Edits to a minibinder against a Deinococcus peraridilitoris sporulation/spore germination protein

The target was a sporulation/spore germination protein from Deinococcus peraridilitoris, or possibly one domain of it. The site combined a leucine-rich stretch near its N-terminus with several loops and the start of a helix. The binder was a 71-residue minibinder.

Target sequence: MHEPARRGSAYHEGVTDRLRRLLALLTLLAGVTASAQATTAVKLYLTAMGNGPGKQIGCGDRLVSLSRTLPFTRTPLRAALTALLESRPSSPKVYNVFERSSLRVERIDLRGGNAVVRLSGQLVLGGVCDYPRVTGQLQATARQFPSVRAACFFVDGVPLEQLLDESGRRLPVDVCTSRVRR

Starting binder: MEKIELELELKGKKYKATAQAAEVPGVALITLDTGEAYMLELDDIKAYKVNDESVKPFSFKVEGDTVILEE

The two are predicted to dock like this:
């Protein structure tokens, strides 16, 4: 009388066909999947001293990028920031402001393009010219990703702006997060 | 690289989006007009919010030209 197989056939064909065709079309243009290992490419932004290419950031300094190929990750922002914090360039003309610091990435939250990056450890600064280096290296490295329109950084719960402020003022803990939400 | 227009639905809200192949086989990258992105692992039927460690993975289904994320 009633045939139950009718329902099963329609369900199986409808669920994945559009997505399978979408994926097949996309992978044809990306090339063949013969690669043995999956990777992701990120940029680390470092400080270069003197004249040359890159964005000027003050004190005669400029930002330059260094490309890295890393293992594939769903959190390339964490991977890029971790690699930046650990980078020790050997060139005398390229400087990582974090080379004397012991920082690590604890957590990254992202809301509406606003990243909140929580760091832990010790930030070591040599002088006031390090302030634009810290900000420039972190911001450029974080904002390379289209999903990151803005970024706010904390070290052990302290907003980065407070750590870079020698005035003795107490800044509100939301000094950055309240500004980027506007 | 070729991008395909579609909609993404999350928590009952629809967003304009584009899809493209990731550099990993079986993974699609969906980018919303808000700038937020999701990686869909098609074999496992899982979706991951890119760069947001506070968000647990979703399951997903496809209805017409809409990808629906489900917690």
């Amino acid at each position: 009388m009633h045939e139950p197989a009718r329902r099963g056939s329609a369900y199986h064909e409808g669920v994945t066909d559009r997505l399978r065709r979408l994926l097949a079309l996309l992978t044809l243009l990306a090339g063949v999947t013969a690669s043995a290992q999956a990777t992701t490419a990120v940029k680390l932004y470092l400080t270069a001293m003197g004249n040359g290419p890159g964005k000027q950031i003050g004190c005669g300094d400029r930002l330059v990028s260094l490309s890295r190929t890393l293992p594939f990750t769903r959190t390339p922002l964490r991977a890029a920031l971790t690699a930046l914090l650990e980078s020790r360039p050997s060139s005398p003309k390229v400087y990582n402001v974090f080379e004397r610091s012991s920082l690590r990435v604890e957590r990254i939250d992202l809301r509406g393009g606003n990243a909140v990056v929580r760091l832990s450890g010790q930030l070591v600064l040599g002088g006031v010219c390090d302030y634009p280096r810290v900000t420039g290296q972190l911001q450029a490295t974080a904002r390379q990703f289209p999903s990151v329109r803005a970024a706010c950084f904390f070290v052990d719960g302290v907003p980065l702006e407070q750590l870079l402020d020698e005035s003795g003022r107490r800044l509100p803990v939301d000094v950055c997060t309240s500004r980027v939400r506007r | 690289m070729e991008k395909i227009e579609l909609e993404l639905e999350l928590k009952g809200k629809k967003y304009k989006a584009t899809a493209q192949a990731a550099e990993v086989p079986g993974v699609a990258l969906i980018t919303l007009d808000t700038g937020e992105a999701y990686m869909l692992e098609l074999d496992d039927i899982k979706a991951y919010k890119v760069n947001d460690e506070s968000v647990k993975p979703f399951s997903f289904k496809v209805e017409g030209d809409t990808v629906i994320l489900e917690e």

All structures and changes in binding described here were predicted by computation, and none was measured. Each variant was made from the best design so far, called the template, and compared with it. Edits always refer to binder residues.

1. The A21Y/F60L variant looked like a wash for predicted binding. On the second strand, A21 had rested against target L26, whereas the larger tyrosine met target L23. L60, on the sixth strand, grazed target V15 and L19. The binder shifted, and its E41 lost a salt bridge to target R74, so gains and losses may have cancelled. The starting design remained the template.

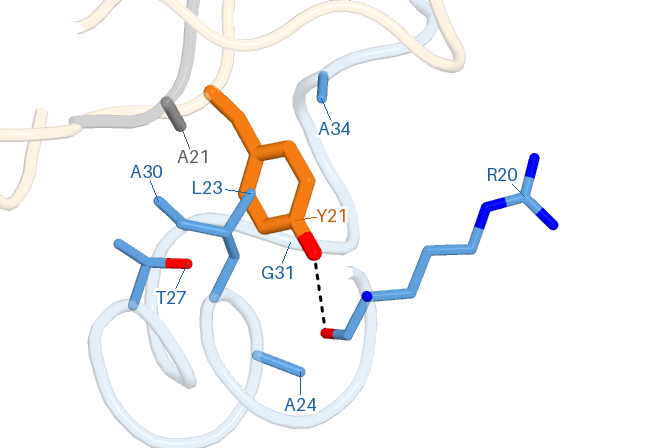
A21Y near target L23, A24 and T27, with the old side chain in gray, the new one in orange and target residues in blue. Here and below, any dashes link polar atoms that lie close in one sampled model; the text counts only contacts that most of the models share.

2. After G64Y, the binder was predicted to bind about as before. The loop glycine had no steady contact, and the tyrosine only brushed target G14, probably burying too little of its ring to matter. The edit was not kept.

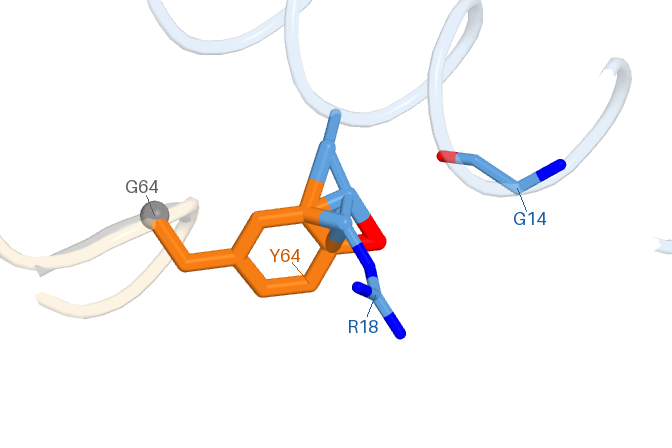
G64Y near target G14 and R18, with the old binder superimposed on the new pose.

3. For L6F with D65Q, predicted binding held steady. Neither side chain at position 6, on the first strand, made lasting contact. Neutral glutamine reduced the salt bridge between loop residue D65 and target R18 to a glancing touch, which suggested that this charge pair contributed little. The template was unchanged.

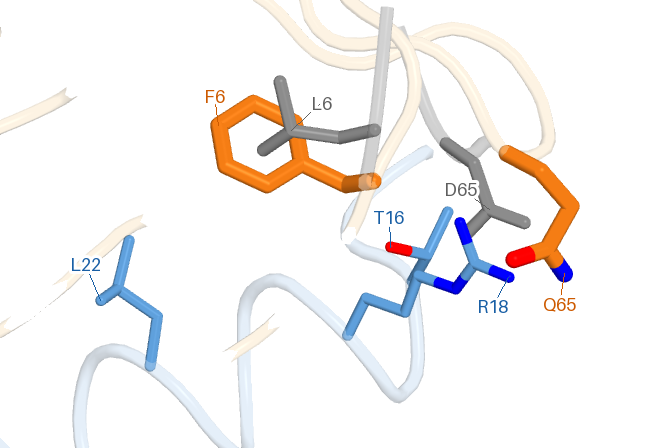
L6F and D65Q with target T16, R18 and L22.

4. The E36D/I45G variant was predicted to bind more tightly than the template. On the fourth strand, E36 had skimmed target G112, G113 and S147, while the shorter aspartate made no steady contact. Position 45, on the fifth strand, had none before or after. The pose moved and binder I4 left target L22, but the contacts did not explain the gain. Both edits were carried forward.

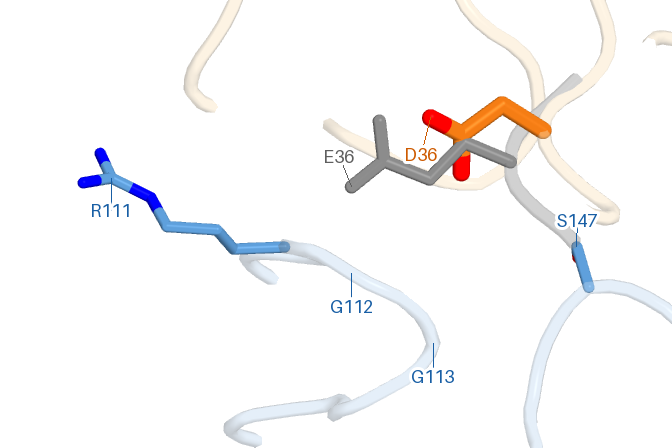
E36D near target R111, G112, G113 and S147.

5. Against the target, A28D/E53M performed far worse than the template in prediction. No reliable pose emerged. A28, on the third strand, had lain against target L29, a poor neighbour for a charge. Loop residue E53 had formed a salt bridge with target R78, packed against target T75 and I108, and hydrogen-bonded to the I108 backbone. Methionine could not supply the charge pair, but either edit could have been responsible, and both were discarded.

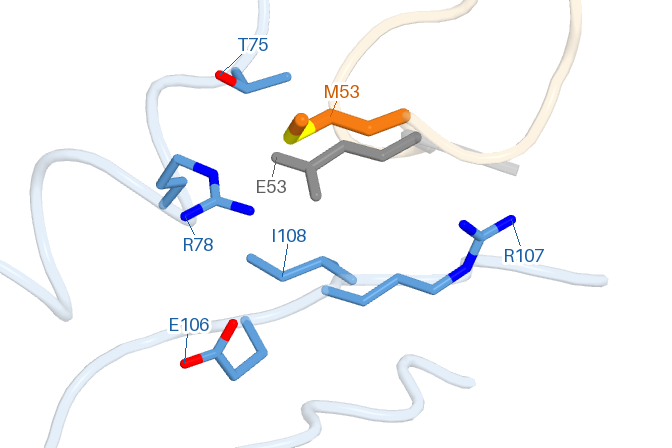
E53M superimposed on the template's pose, near target T75, R78 and I108.

6. I4K/L42P looked like a step backward for predicted binding. On the first strand, I4 had packed against target A24, while lysine hydrogen-bonded to the backbone of target L28. Loop residue L42 had contacted target L29. In the shifted pose, proline lay against target R21, L22 and L25, with a backbone hydrogen bond to R21. These new contacts may not have repaid the loss of two large nonpolar side chains or proline's constraint on the loop. Neither edit was kept.

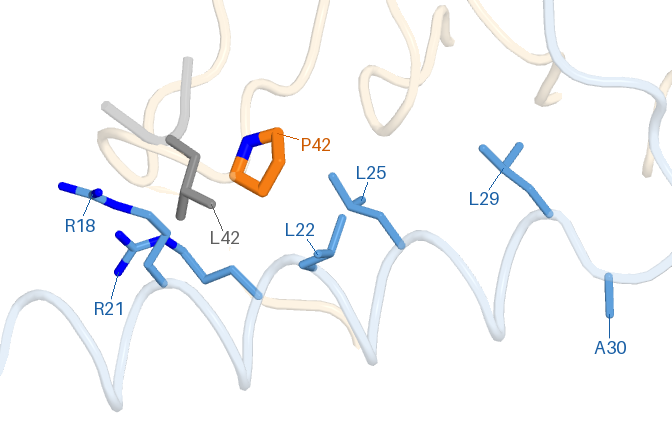
L42P with target R21, L22, L25 and L29.

7. After Y48W, the modelled binder held on about as well as before. Both rings at this fifth-strand position packed against target R74, as aromatic faces often do with arginine. The pose shifted and binder I4 regained target L22, but the larger ring brought no net benefit. Tyrosine was retained.

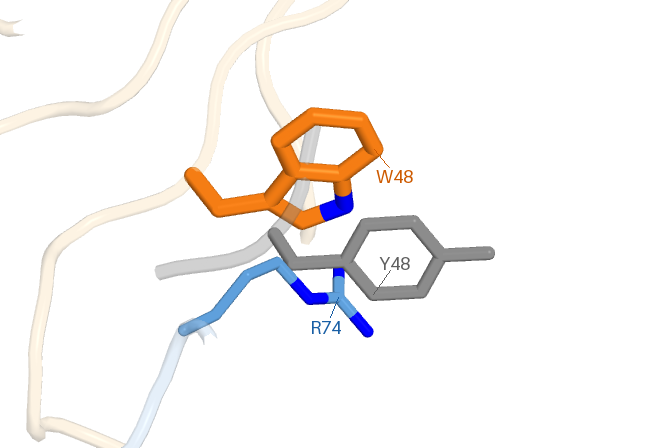
Y48W beside target R74.

8. With E23N and V24M, predicted binding improved. Loop residue E23 had only grazed target A38 and T39. N23 formed hydrogen bonds to both the backbone and side chain of T39, including a backbone-to-backbone pairing. M24 kept valine's packing against target A38 and F72, and binder I4 met target L22 as the pose adjusted. The new bonds offered a plausible explanation, although the two edits were not separated. This variant became the template.

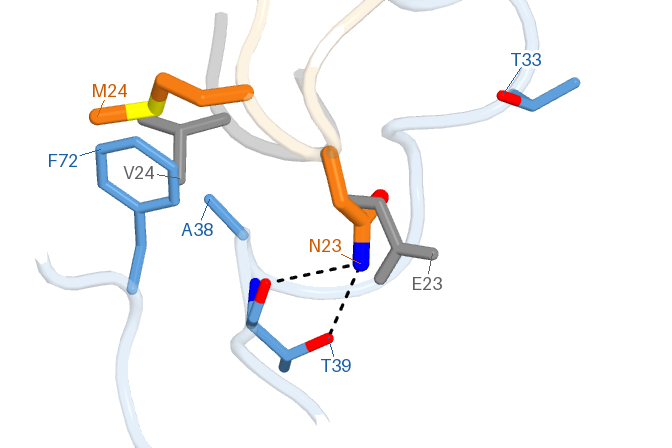
E23N and V24M with target A38, T39 and F72.

9. The D36E variant was predicted to bind about as tightly as the template. D36 now lightly touched target G113 and S147, and the restored glutamate brushed only S147. Side-chain length seemed unimportant here, hinting that I45G had mattered more in variant 4, although the template had since changed. Aspartate stayed.

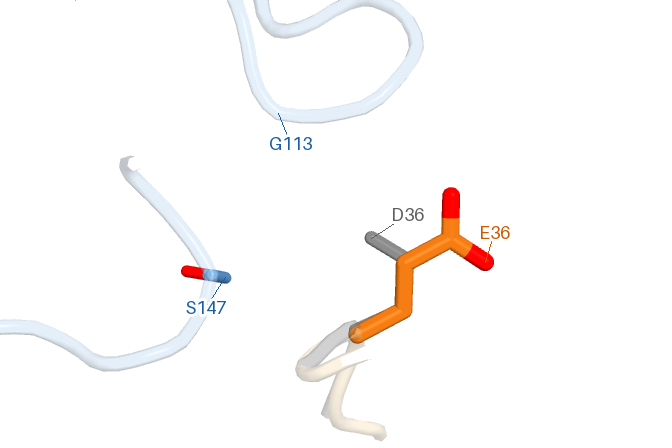
D36E near target G113 and S147.

10. Against the target, A19Y/D65Q was predicted to perform worse than the template. On the second strand, tyrosine turned alanine's faint contact with target L26 into firm packing. However, the binder moved, its I4 lost target L22, and its A21 lost L26. Q65 also gave up the salt bridge to target R18. Since D65Q had been tolerated in variant 3, crowding by the tyrosine was the likelier cause. Both edits were dropped.

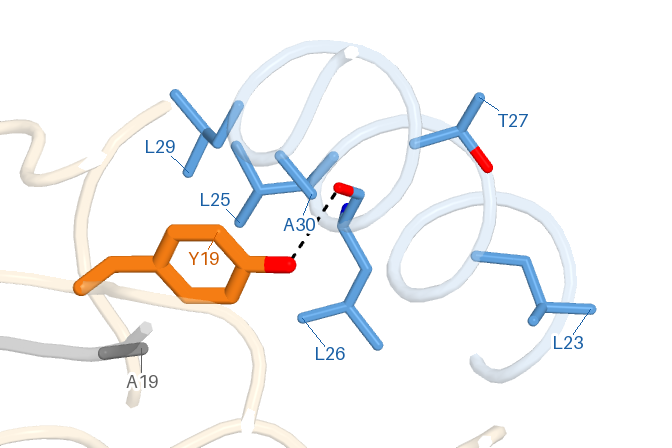
A19Y near target L23, L26 and T27.

11. N51V looked like a large step backward for predicted binding, and no dependable pose was found. Loop residue N51 had paired its backbone with that of target R74, packed against target P76 and L77, and hydrogen-bonded to the L77 backbone. An asparagine amide can satisfy exposed backbone groups at the start of a helix, which nonpolar, branched valine cannot. This single edit pointed to N51 as an anchor, and asparagine was retained.

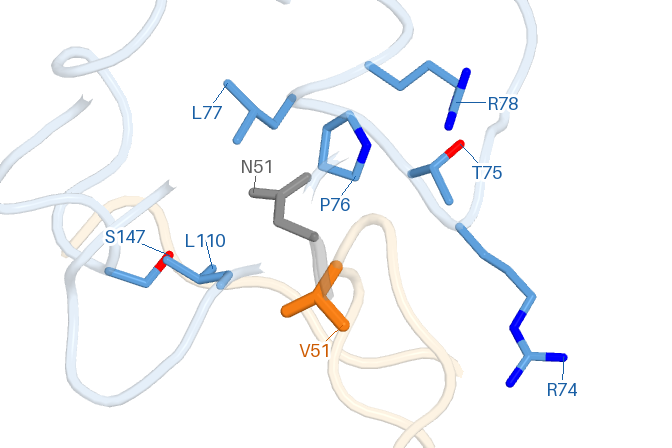
N51V with target R74, T75, P76 and L77.

12. After V27A and D65E, the binder was expected to bind far more loosely. On the third strand, slight contacts with target T27 and F72 gave way to equally slight ones with target L28 and L29. E65 formed a salt bridge with target R21 in place of R18, but also approached the like charge of target D17. In the shifted pose, binder I4, A21 and V62 lost their packing against target L22, L26 and L19, respectively. Lost packing and repulsion may both have contributed, and the template stood.

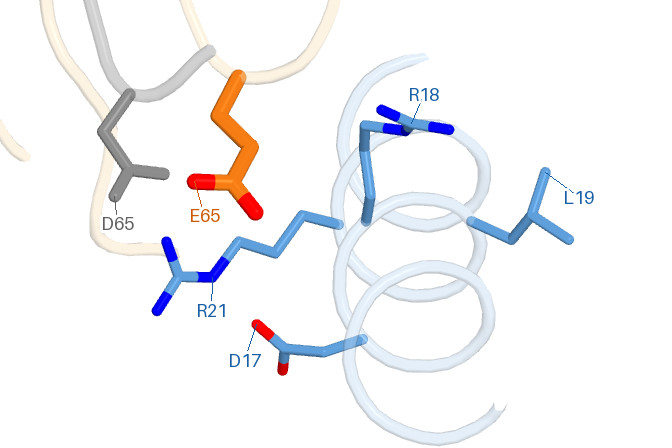
D65E among target D17, R18, L19 and R21.

13. For N23K with V50D, predicted binding deteriorated sharply. The complex could not be modelled with confidence. N23 had hydrogen-bonded to target T39, and loop residue V50 had rested on target P76. A long lysine may have fitted the first position badly, and aspartate would have put a charge against a nonpolar ring at the second. The effects could not be separated, and neither edit was kept.

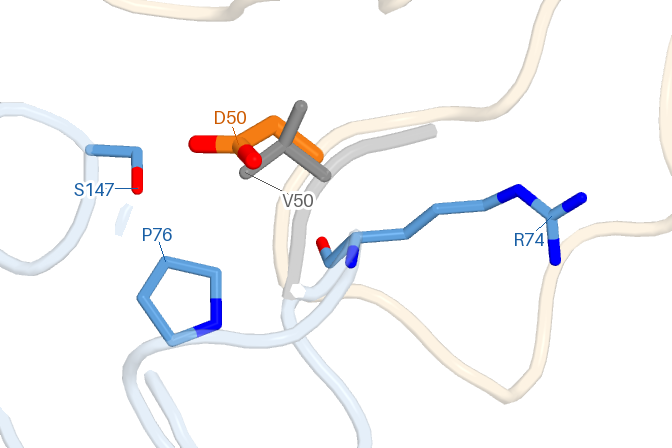
V50D near target R74, P76 and S147.

14. The L29T variant was predicted to bind more tightly than the template. Neither residue at this third-strand position contacted the target steadily, and binder D52 lost a hydrogen bond to the backbone of target L110. The contacts therefore did not account for the gain. Threonine favors strands and may have acted through the binder's own fold. The edit was carried forward.

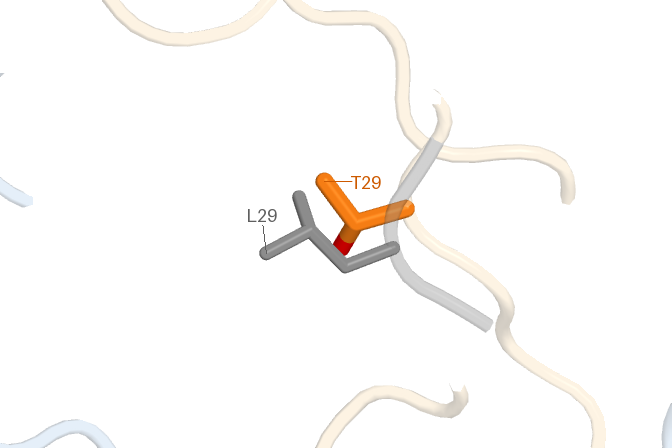
L29T in the binder, with no target residue close enough to be drawn.

15. Against the target, N23D performed worse than the template in prediction. Aspartate lost the hydrogen bonds to target T39 and only skimmed target A38, T39 and F72. The pose shifted, binder T34 lost its backbone hydrogen bond to target R149, and binder D52 approached the like-charged target D109. New packing of binder L6 on target L19 and binder A22 on target F72 did not compensate. Because the two side chains are similar in shape, the neutral, hydrogen-donating amide appeared to matter. N23 stayed.

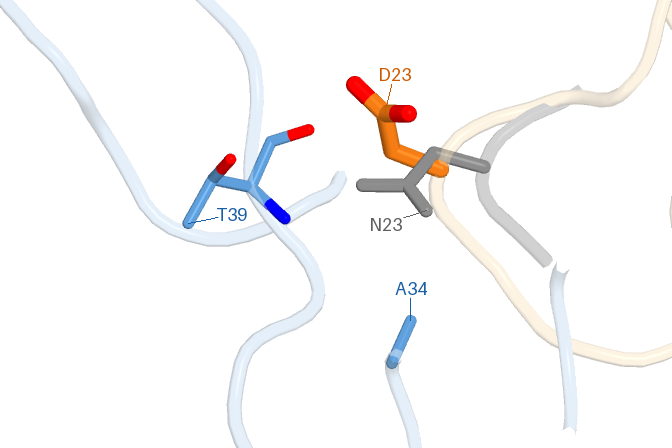
N23D near target A34 and T39.

16. G26Y/N51I looked like a major setback for predicted binding. The loop glycine had barely reached target T27, whereas Y26 paired its backbone with target L29 and packed against target A30. I51 kept the backbone pairing with target R74 and extended its packing to target L110, F145 and V148, but lost the hydrogen bond to the L77 backbone. Binder T34 and G35 also lost their bonds to target R149 and S147, although binder D52 and E53 gained bonds to target L110 and I108. As with valine, nonpolar bulk seemed a poor substitute for the amide, though G26Y may have contributed. Both edits were discarded.

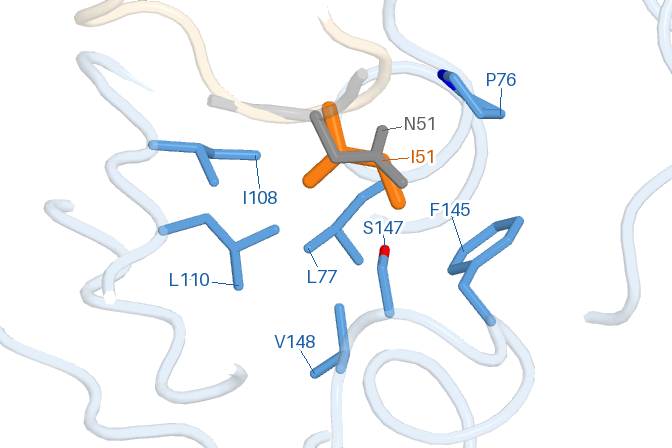
N51I with target P76, L77, L110, F145 and V148.

17. After E2W and Y48I, the modelled binder bound more loosely. Position 2, near the binder's N-terminus, touched target L26 only lightly with either side chain. I48 still packed against target R74, but without an aromatic face. As the pose moved, binder K49 and D52 gained hydrogen bonds to the target L110 backbone, while D52 neared the like charge of target D109. A preference for a ring at position 48 would fit both this result and Y48W, but the edit was not tested alone. The template was unchanged.

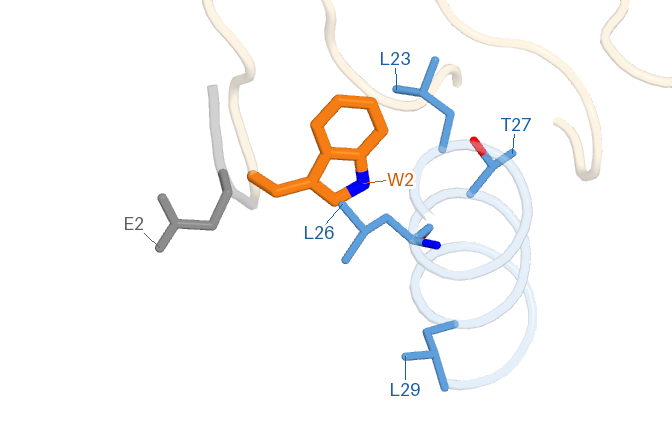
E2W near target L23, L26 and L29.

18. With D52E and V55A, predicted binding improved. E52 packed against target L110 as aspartate had, and neighbouring loop position 55 made no steady contact before or after. In the adjusted pose, binder E53 gained packing against target R78 and lost a hydrogen bond to the target I108 backbone. The loop may have settled more favorably, but neither edit could be credited alone. Both were kept.

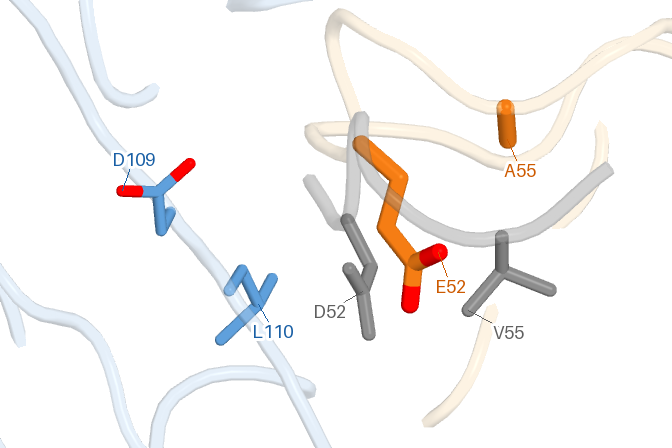
D52E and V55A with target D109 and L110.

Variant 18 was the best design overall, carrying E23N, V24M, L29T, E36D, I45G, D52E and V55A. It was predicted to bind far better than the starting design, and its interface was modelled with confidence.

Final binder: MEKIELELELKGKKYKATAQAANMPGVATITLDTGDAYMLELDDGKAYKVNEESAKPFSFKVEGDTVILEE

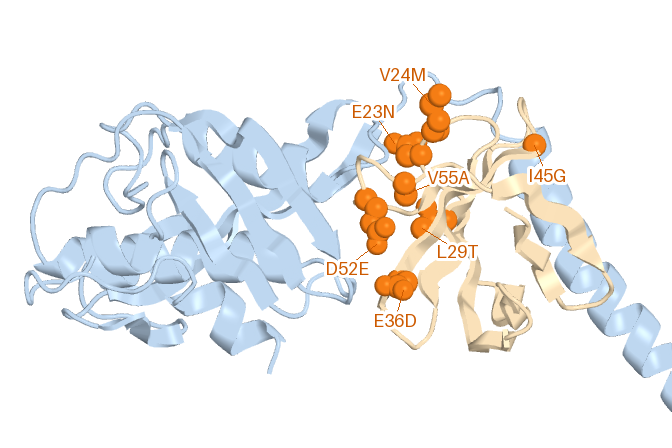
The whole final complex, with the target in pale blue, the binder in pale orange and the side chains that differ from the start as orange spheres.

The predictions favored a binder centred on target F72 to R78. The clearest needs were asparagine at binder position 51, bonding to the backbones of target R74 and L77, and asparagine at 23, bonding to target T39. Around target R74, the final design placed an aromatic ring at 48, an acid at 41 and methionine at 39. Nonpolar side chains at 24 and 50 covered target F72 and P76, E52 lay against target L110, and E53 paired with target R78. The backbones of binder T34 and G35 secured target R149 and S147. Support for these surrounding positions came mostly from modelled contacts or paired edits.

The predictions disfavored branched nonpolar residues at 51 and a charge at 23. Less certainly, they argued against charges at 28 and 50 and against removing the acid at 53 or the ring at 48. Larger aromatic residues aimed at the target's leucine-rich N-terminal stretch brought no predicted gain, and the final design's main contacts lay elsewhere.